Engineer: The target is a peptidylprolyl isomerase from Sciaridae: MKTVASICIVLAALSSIVNSQKLQITVEENIEDCQYRAQKGDTLYTYYTGTFENGEVFDSNVGKRPYTFRLGARQVIRGMEQGTLGMCEGEKRELIIPSELAYGENGAGDIIPPNTTLIFQVELVKIMRNDEL

The starting minibinder is: SEEEQLRQFFIDSEFPFKDEEDMRRVIQEIMDFHAEAIRRIMESGSEEEVMRLRKELVRLLLGLGVPVPALPFFFGLVEEGLAAEQ

Analyst: All structures and outcomes here come from computation, so the verdicts reflect predicted interfaces rather than measured affinities.

Engineer: The first design makes the swaps P67Y and P69L. Binder Pro67, in a loop, touches target Tyr67. Pro69, in helix 4, rests against target Tyr48 and Phe120 and shares a backbone hydrogen bond with Ile77.

Analyst: It scores far below the start, which remains the template. No reliable pose emerges, so there are no new contacts to read. Either swap could disturb the entry into helix 4.

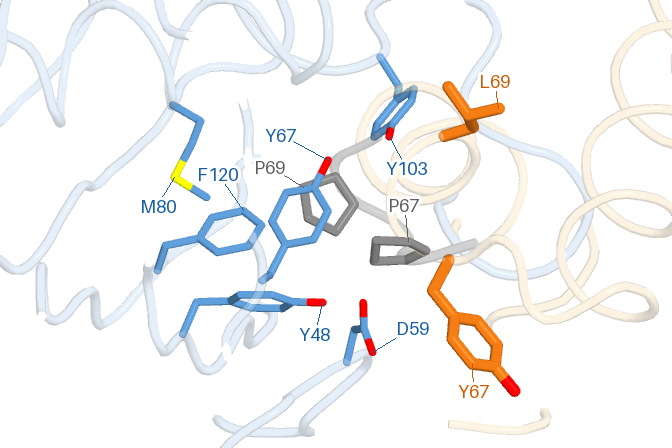
P67Y and P69L, laid onto the earlier pose near target Tyr48, Tyr67 and Phe120, with old side chains gray, new ones orange and target residues blue. In every panel, a dashed line is a polar contact in that particular model; the text follows the consensus of the predictions, so the two can differ.

Engineer: What about D12L? Asp12, in helix 1, forms a salt bridge with target Arg70 and a hydrogen bond with Gln75.

Analyst: This is a poorer predicted binder. Leucine still touches Arg70 but makes neither polar bond, which probably explains the drop.

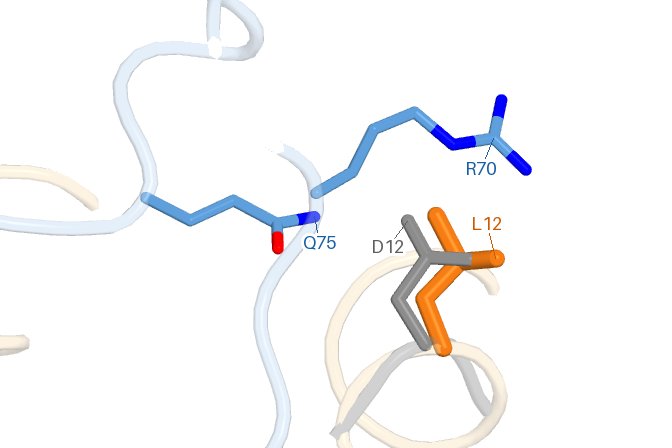
D12L beside target Arg70 and Gln75.

Engineer: Next come Q8R and P69M. Gln8, in helix 1, only grazes target Arg70 and Gln75, while Pro69 lies against Tyr48 and Phe120.

Analyst: The design scores above the template and replaces it. Met69 keeps proline's contacts, including the backbone bond, and also reaches target Tyr67, Val76 and Met80. Arg8 merely brushes Gln75. A long, flexible side chain filling a hydrophobic pocket is the likely gain, though the swaps arrive together.

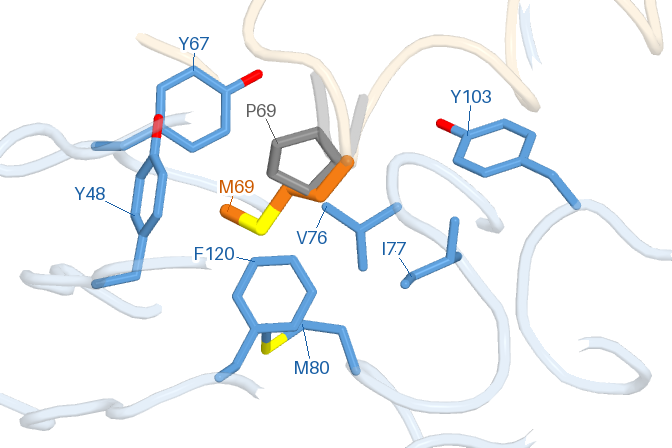
P69M among target Tyr48, Tyr67, Val76, Met80 and Phe120.

Engineer: And K55F with A70M? Lys55, in helix 3, touches target Gly109 and forms a salt bridge with Asp110. Ala70, in helix 4, skims target Tyr67, Gln75, Val76 and Tyr103.

Analyst: That pair scores below the template. Phe55 keeps the packing without the salt bridge, and Met70 meets target Val76. Binder Asp12 and Phe73 stop packing against Gln75, so the added bulk may shift the fit, but neither swap can be singled out.

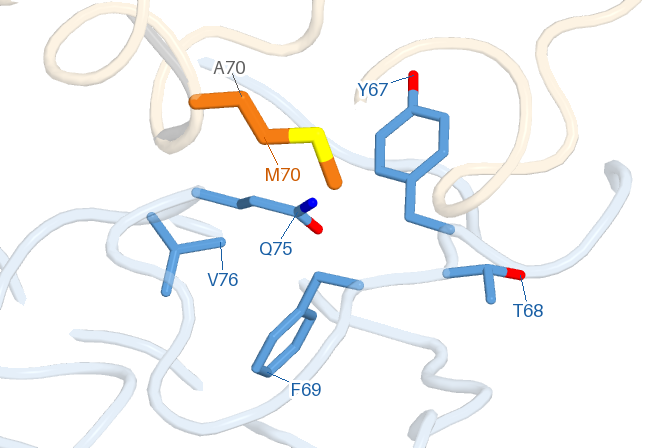
A70M near target Tyr67, Gln75 and Val76.

Engineer: How does K55R fare, given that lysine's salt bridge to target Asp110?

Analyst: It scores level with the template, which stays. Arg55 touches only Gly109, so the salt bridge appears dispensable.

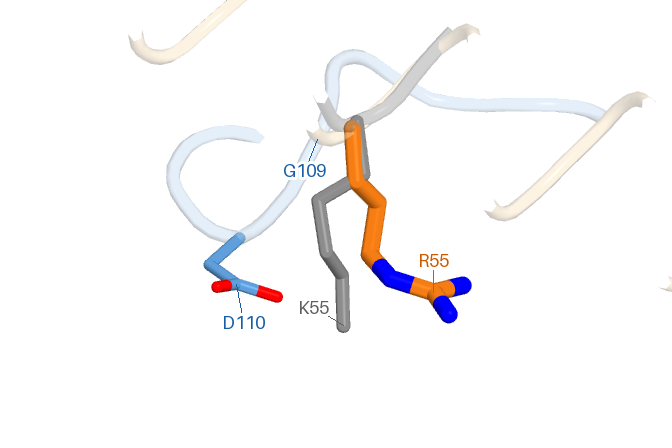
K55R beside target Gly109 and Asp110.

Engineer: Now take V58F with A70M. Val58, in helix 3, sits against target Ala108 and Gly109, and Ala70 has only glancing contacts.

Analyst: The result is a far poorer predicted binder. Phe58 retains only Ala108, while Met70 presses against target Tyr67, Gln75 and Val76. Binder Ser13 loses target Tyr67, and binder Phe75 loses Tyr103. Crowding is plausible, and both designs containing Met70 decline, though each has another swap.

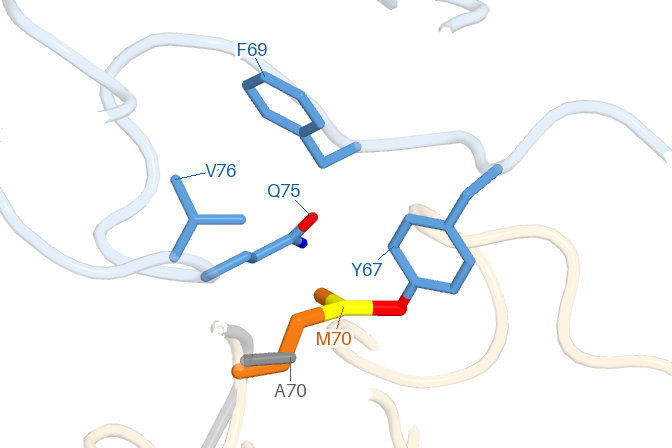
A70M with target Tyr67, Phe69, Gln75 and Val76.

Engineer: What of V58I and F75L? Val58 touches target Ala108 and Gly109, and binder Phe75, in helix 4, leans on Tyr103.

Analyst: The prediction hardly moves, and the template stays. Ile58 keeps valine's contacts, while Leu75 has no consistent partner. A modest enlargement at 58 seems tolerated and the ring at 75 looks optional, unless the effects cancel.

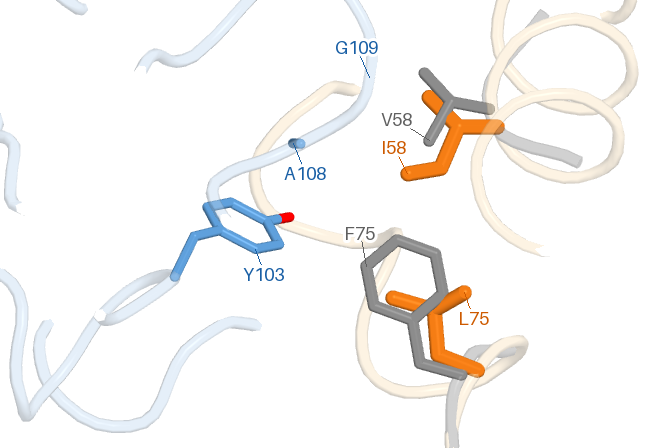
V58I and F75L near target Tyr103, Ala108 and Gly109.

Engineer: Consider F9V. Phe9, in helix 1, lies against target Gln75.

Analyst: It falls below the template. Valine still touches Gln75, so the contacts don't explain this. The larger ring may cover more surface or support the binder's fold.

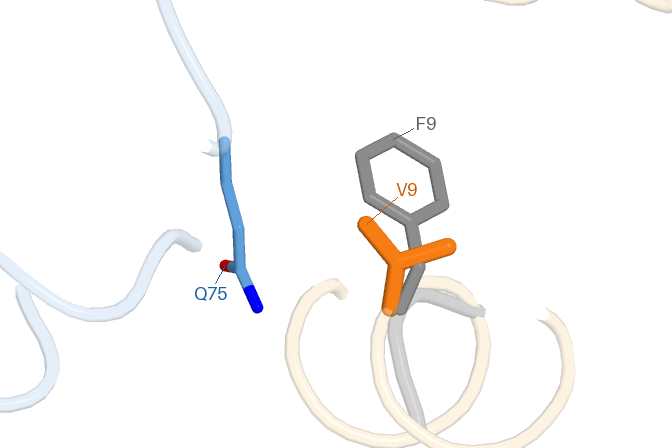
F9V beside target Gln75, with the old binder laid onto the new pose.

Engineer: And M51Q with M69P? Met51, in helix 3, touches target Asn106, and Met69 occupies the pocket lined by Tyr48, Tyr67, Val76, Met80 and Phe120.

Analyst: This makes a poorer predicted binder. Gln51 hydrogen-bonds to Asn106, but the restored proline gives up Tyr67, Val76 and Met80. That supports the value of filling the pocket, although M51Q could contribute.

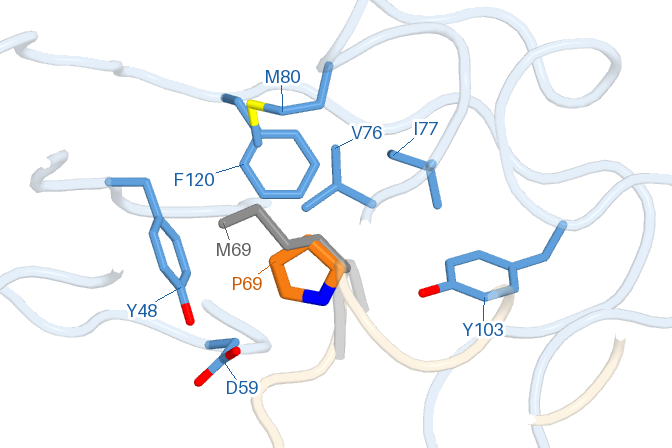
M69P among target Tyr48, Val76, Met80 and Phe120.

Engineer: What happens with P72S? Pro72, in helix 4, rests against target Ile77 and Tyr103.

Analyst: It is a better predicted binder and becomes the template. Serine keeps both contacts and hydrogen-bonds to the Ile77 backbone. The backbones of binder Ser72 and Leu71 also gain hydrogen bonds to Tyr103. Proline lacks an amide hydrogen, so replacing it probably helps this stretch engage the tyrosine.

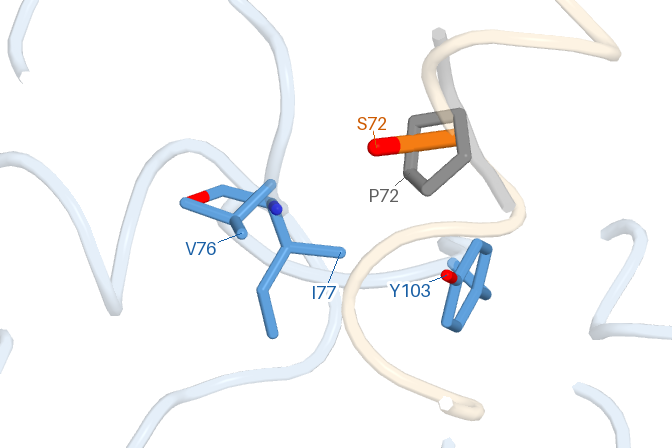
P72S beside target Val76, Ile77 and Tyr103.

Engineer: Then D12Q, where aspartate pairs with target Arg70 and hydrogen-bonds to Gln75?

Analyst: The two score about the same, so Asp12 stays. Glutamine loses the salt bridge but still touches Arg70 and bonds to Gln75. Set beside the leucine result, this suggests the hydrogen bond matters more than the charge.

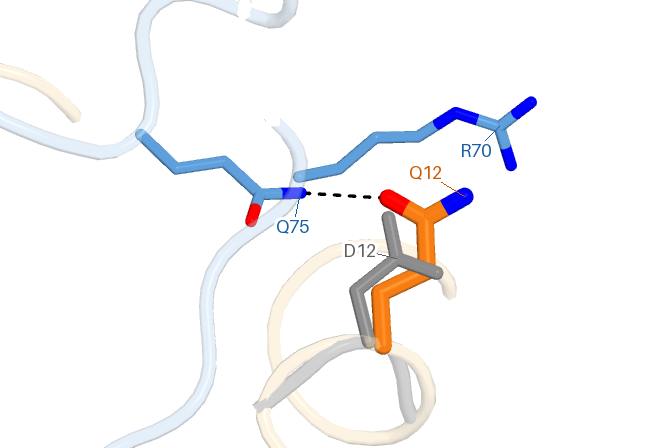
D12Q with target Arg70 and Gln75.

Engineer: How about S72H? Ser72 hydrogen-bonds to the target's Ile77 backbone and, through its own backbone, to Tyr103.

Analyst: It ties with the template, which keeps serine. Histidine drops the Ile77 hydrogen bond, adds contact with Val76 and preserves the backbone bond to Tyr103. That shared bond, which proline cannot donate, may be what counts.

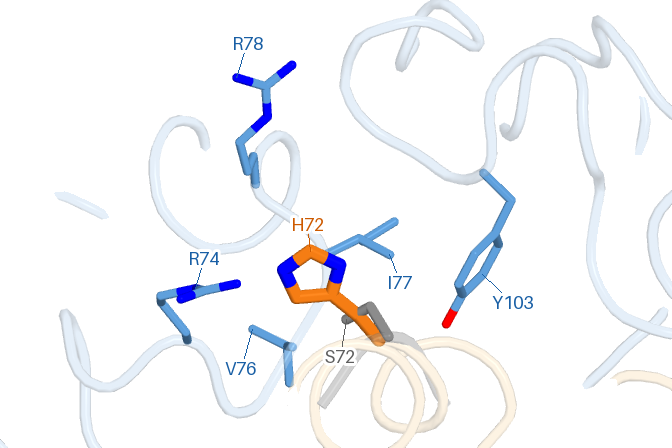
S72H near target Val76, Ile77 and Tyr103.

Engineer: Next are R8N and S13T, both in helix 1. Arg8 sits near the like charge of target Arg70, and Ser13 touches Tyr67.

Analyst: There is no clear change, and neither is kept. Asn8 just brushes Gln75, and Thr13 adds target Thr68 to its Tyr67 contact. Neither the relieved repulsion nor the extra contact seems to count for much.

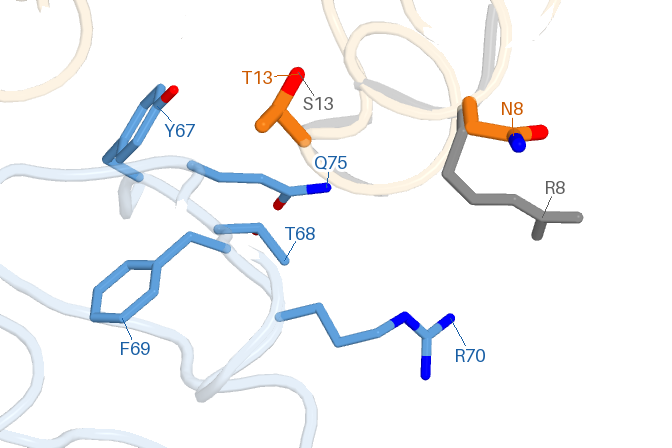
R8N and S13T near target Tyr67, Thr68, Arg70 and Gln75.

Engineer: What about K55Y with P67F? Lys55 meets target Gly109 and Asp110, and binder Pro67 touches target Tyr67.

Analyst: This scores far below the template, with no dependable pose. Both designs with an aromatic residue at 67 end this way, whereas the one with Phe55 keeps a pose. I suspect the loop needs proline's compactness or rigidity, though no design isolates that swap.

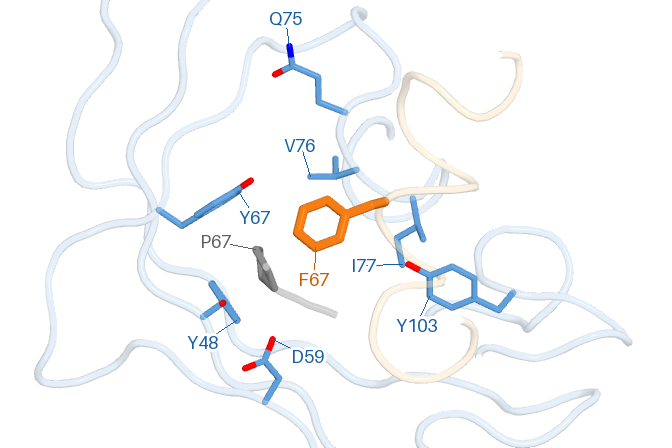
P67F, laid onto the earlier pose, near target Tyr48, Asp59 and Tyr67.

Engineer: And D12E with P16D? Asp12 bonds to target Arg70 and Gln75, while Pro16, in a loop, scarcely reaches Arg65.

Analyst: The design comes out even, leaving the template unchanged. Glu12 keeps both the salt bridge and the hydrogen bond, and Asp16 remains at the fringe of Arg65. Preserving those polar contacts probably explains the tie.

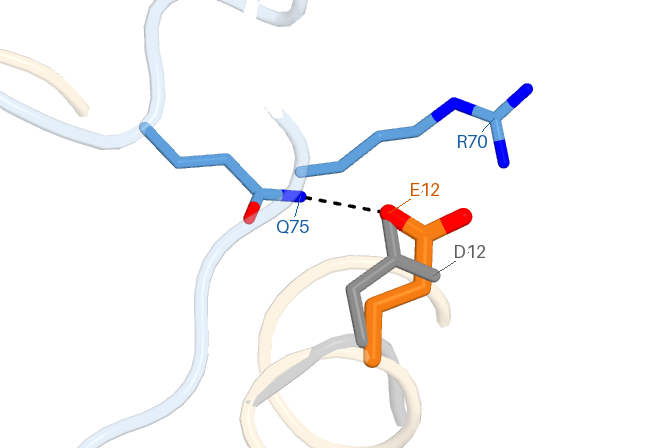
D12E beside target Arg70 and Gln75.

Engineer: What does R8L do? Arg8 lies close to the positively charged target Arg70.

Analyst: It scores neither above nor below the template, and is not kept. Leu8 only skims Gln75. This position seems to matter little, which further points to Met69 as the source of the earlier paired gain.

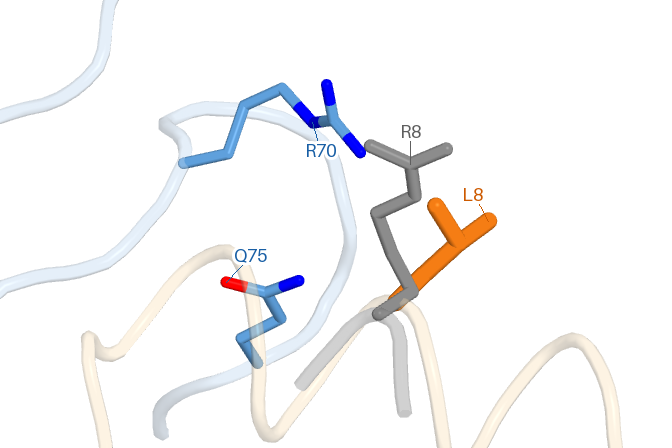
R8L near target Arg70 and Gln75.

Engineer: Which design is best overall?

Analyst: The template carrying Q8R, P69M and P72S, which scores above the start and has a confidently predicted interface: SEEEQLRRFFIDSEFPFKDEEDMRRVIQEIMDFHAEAIRRIMESGSEEEVMRLRKELVRLLLGLGVPVMALSFFFGLVEEGLAAEQ

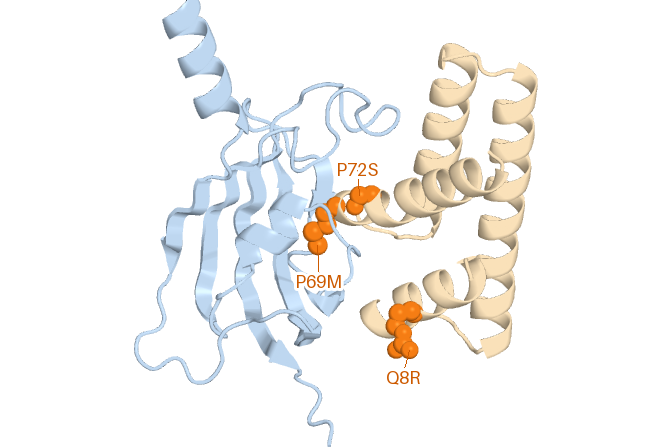
The final complex, with the target pale blue, the binder pale orange and side chains that differ from the start as orange spheres.

Engineer: So what does this target want from a binder?

Analyst: The predictions favor an interface centered on helix 4. At binder position 69, they favor a long, flexible hydrophobic side chain like methionine, reaching target Tyr48, Tyr67, Val76, Met80 and Phe120. At 72, serine or histidine does better than proline, probably by letting the backbone bond to Tyr103. Binder Val68, never varied, touches target Phe58, Asp59, Ile111 and Ile112.

In helix 1, they favor phenylalanine over valine at 9, and a residue at 12 that can hydrogen-bond to target Gln75, such as aspartate, glutamate or glutamine. In helix 3, valine or isoleucine at 58 suits target Ala108 and Gly109. Position 8 is permissive, and the salt bridges from 12 and 55 each look optional.

The predictions argue against leucine at 12 and, on the weaker evidence of paired swaps, against methionine at 70, phenylalanine at 58 and especially an aromatic ring in place of Pro67.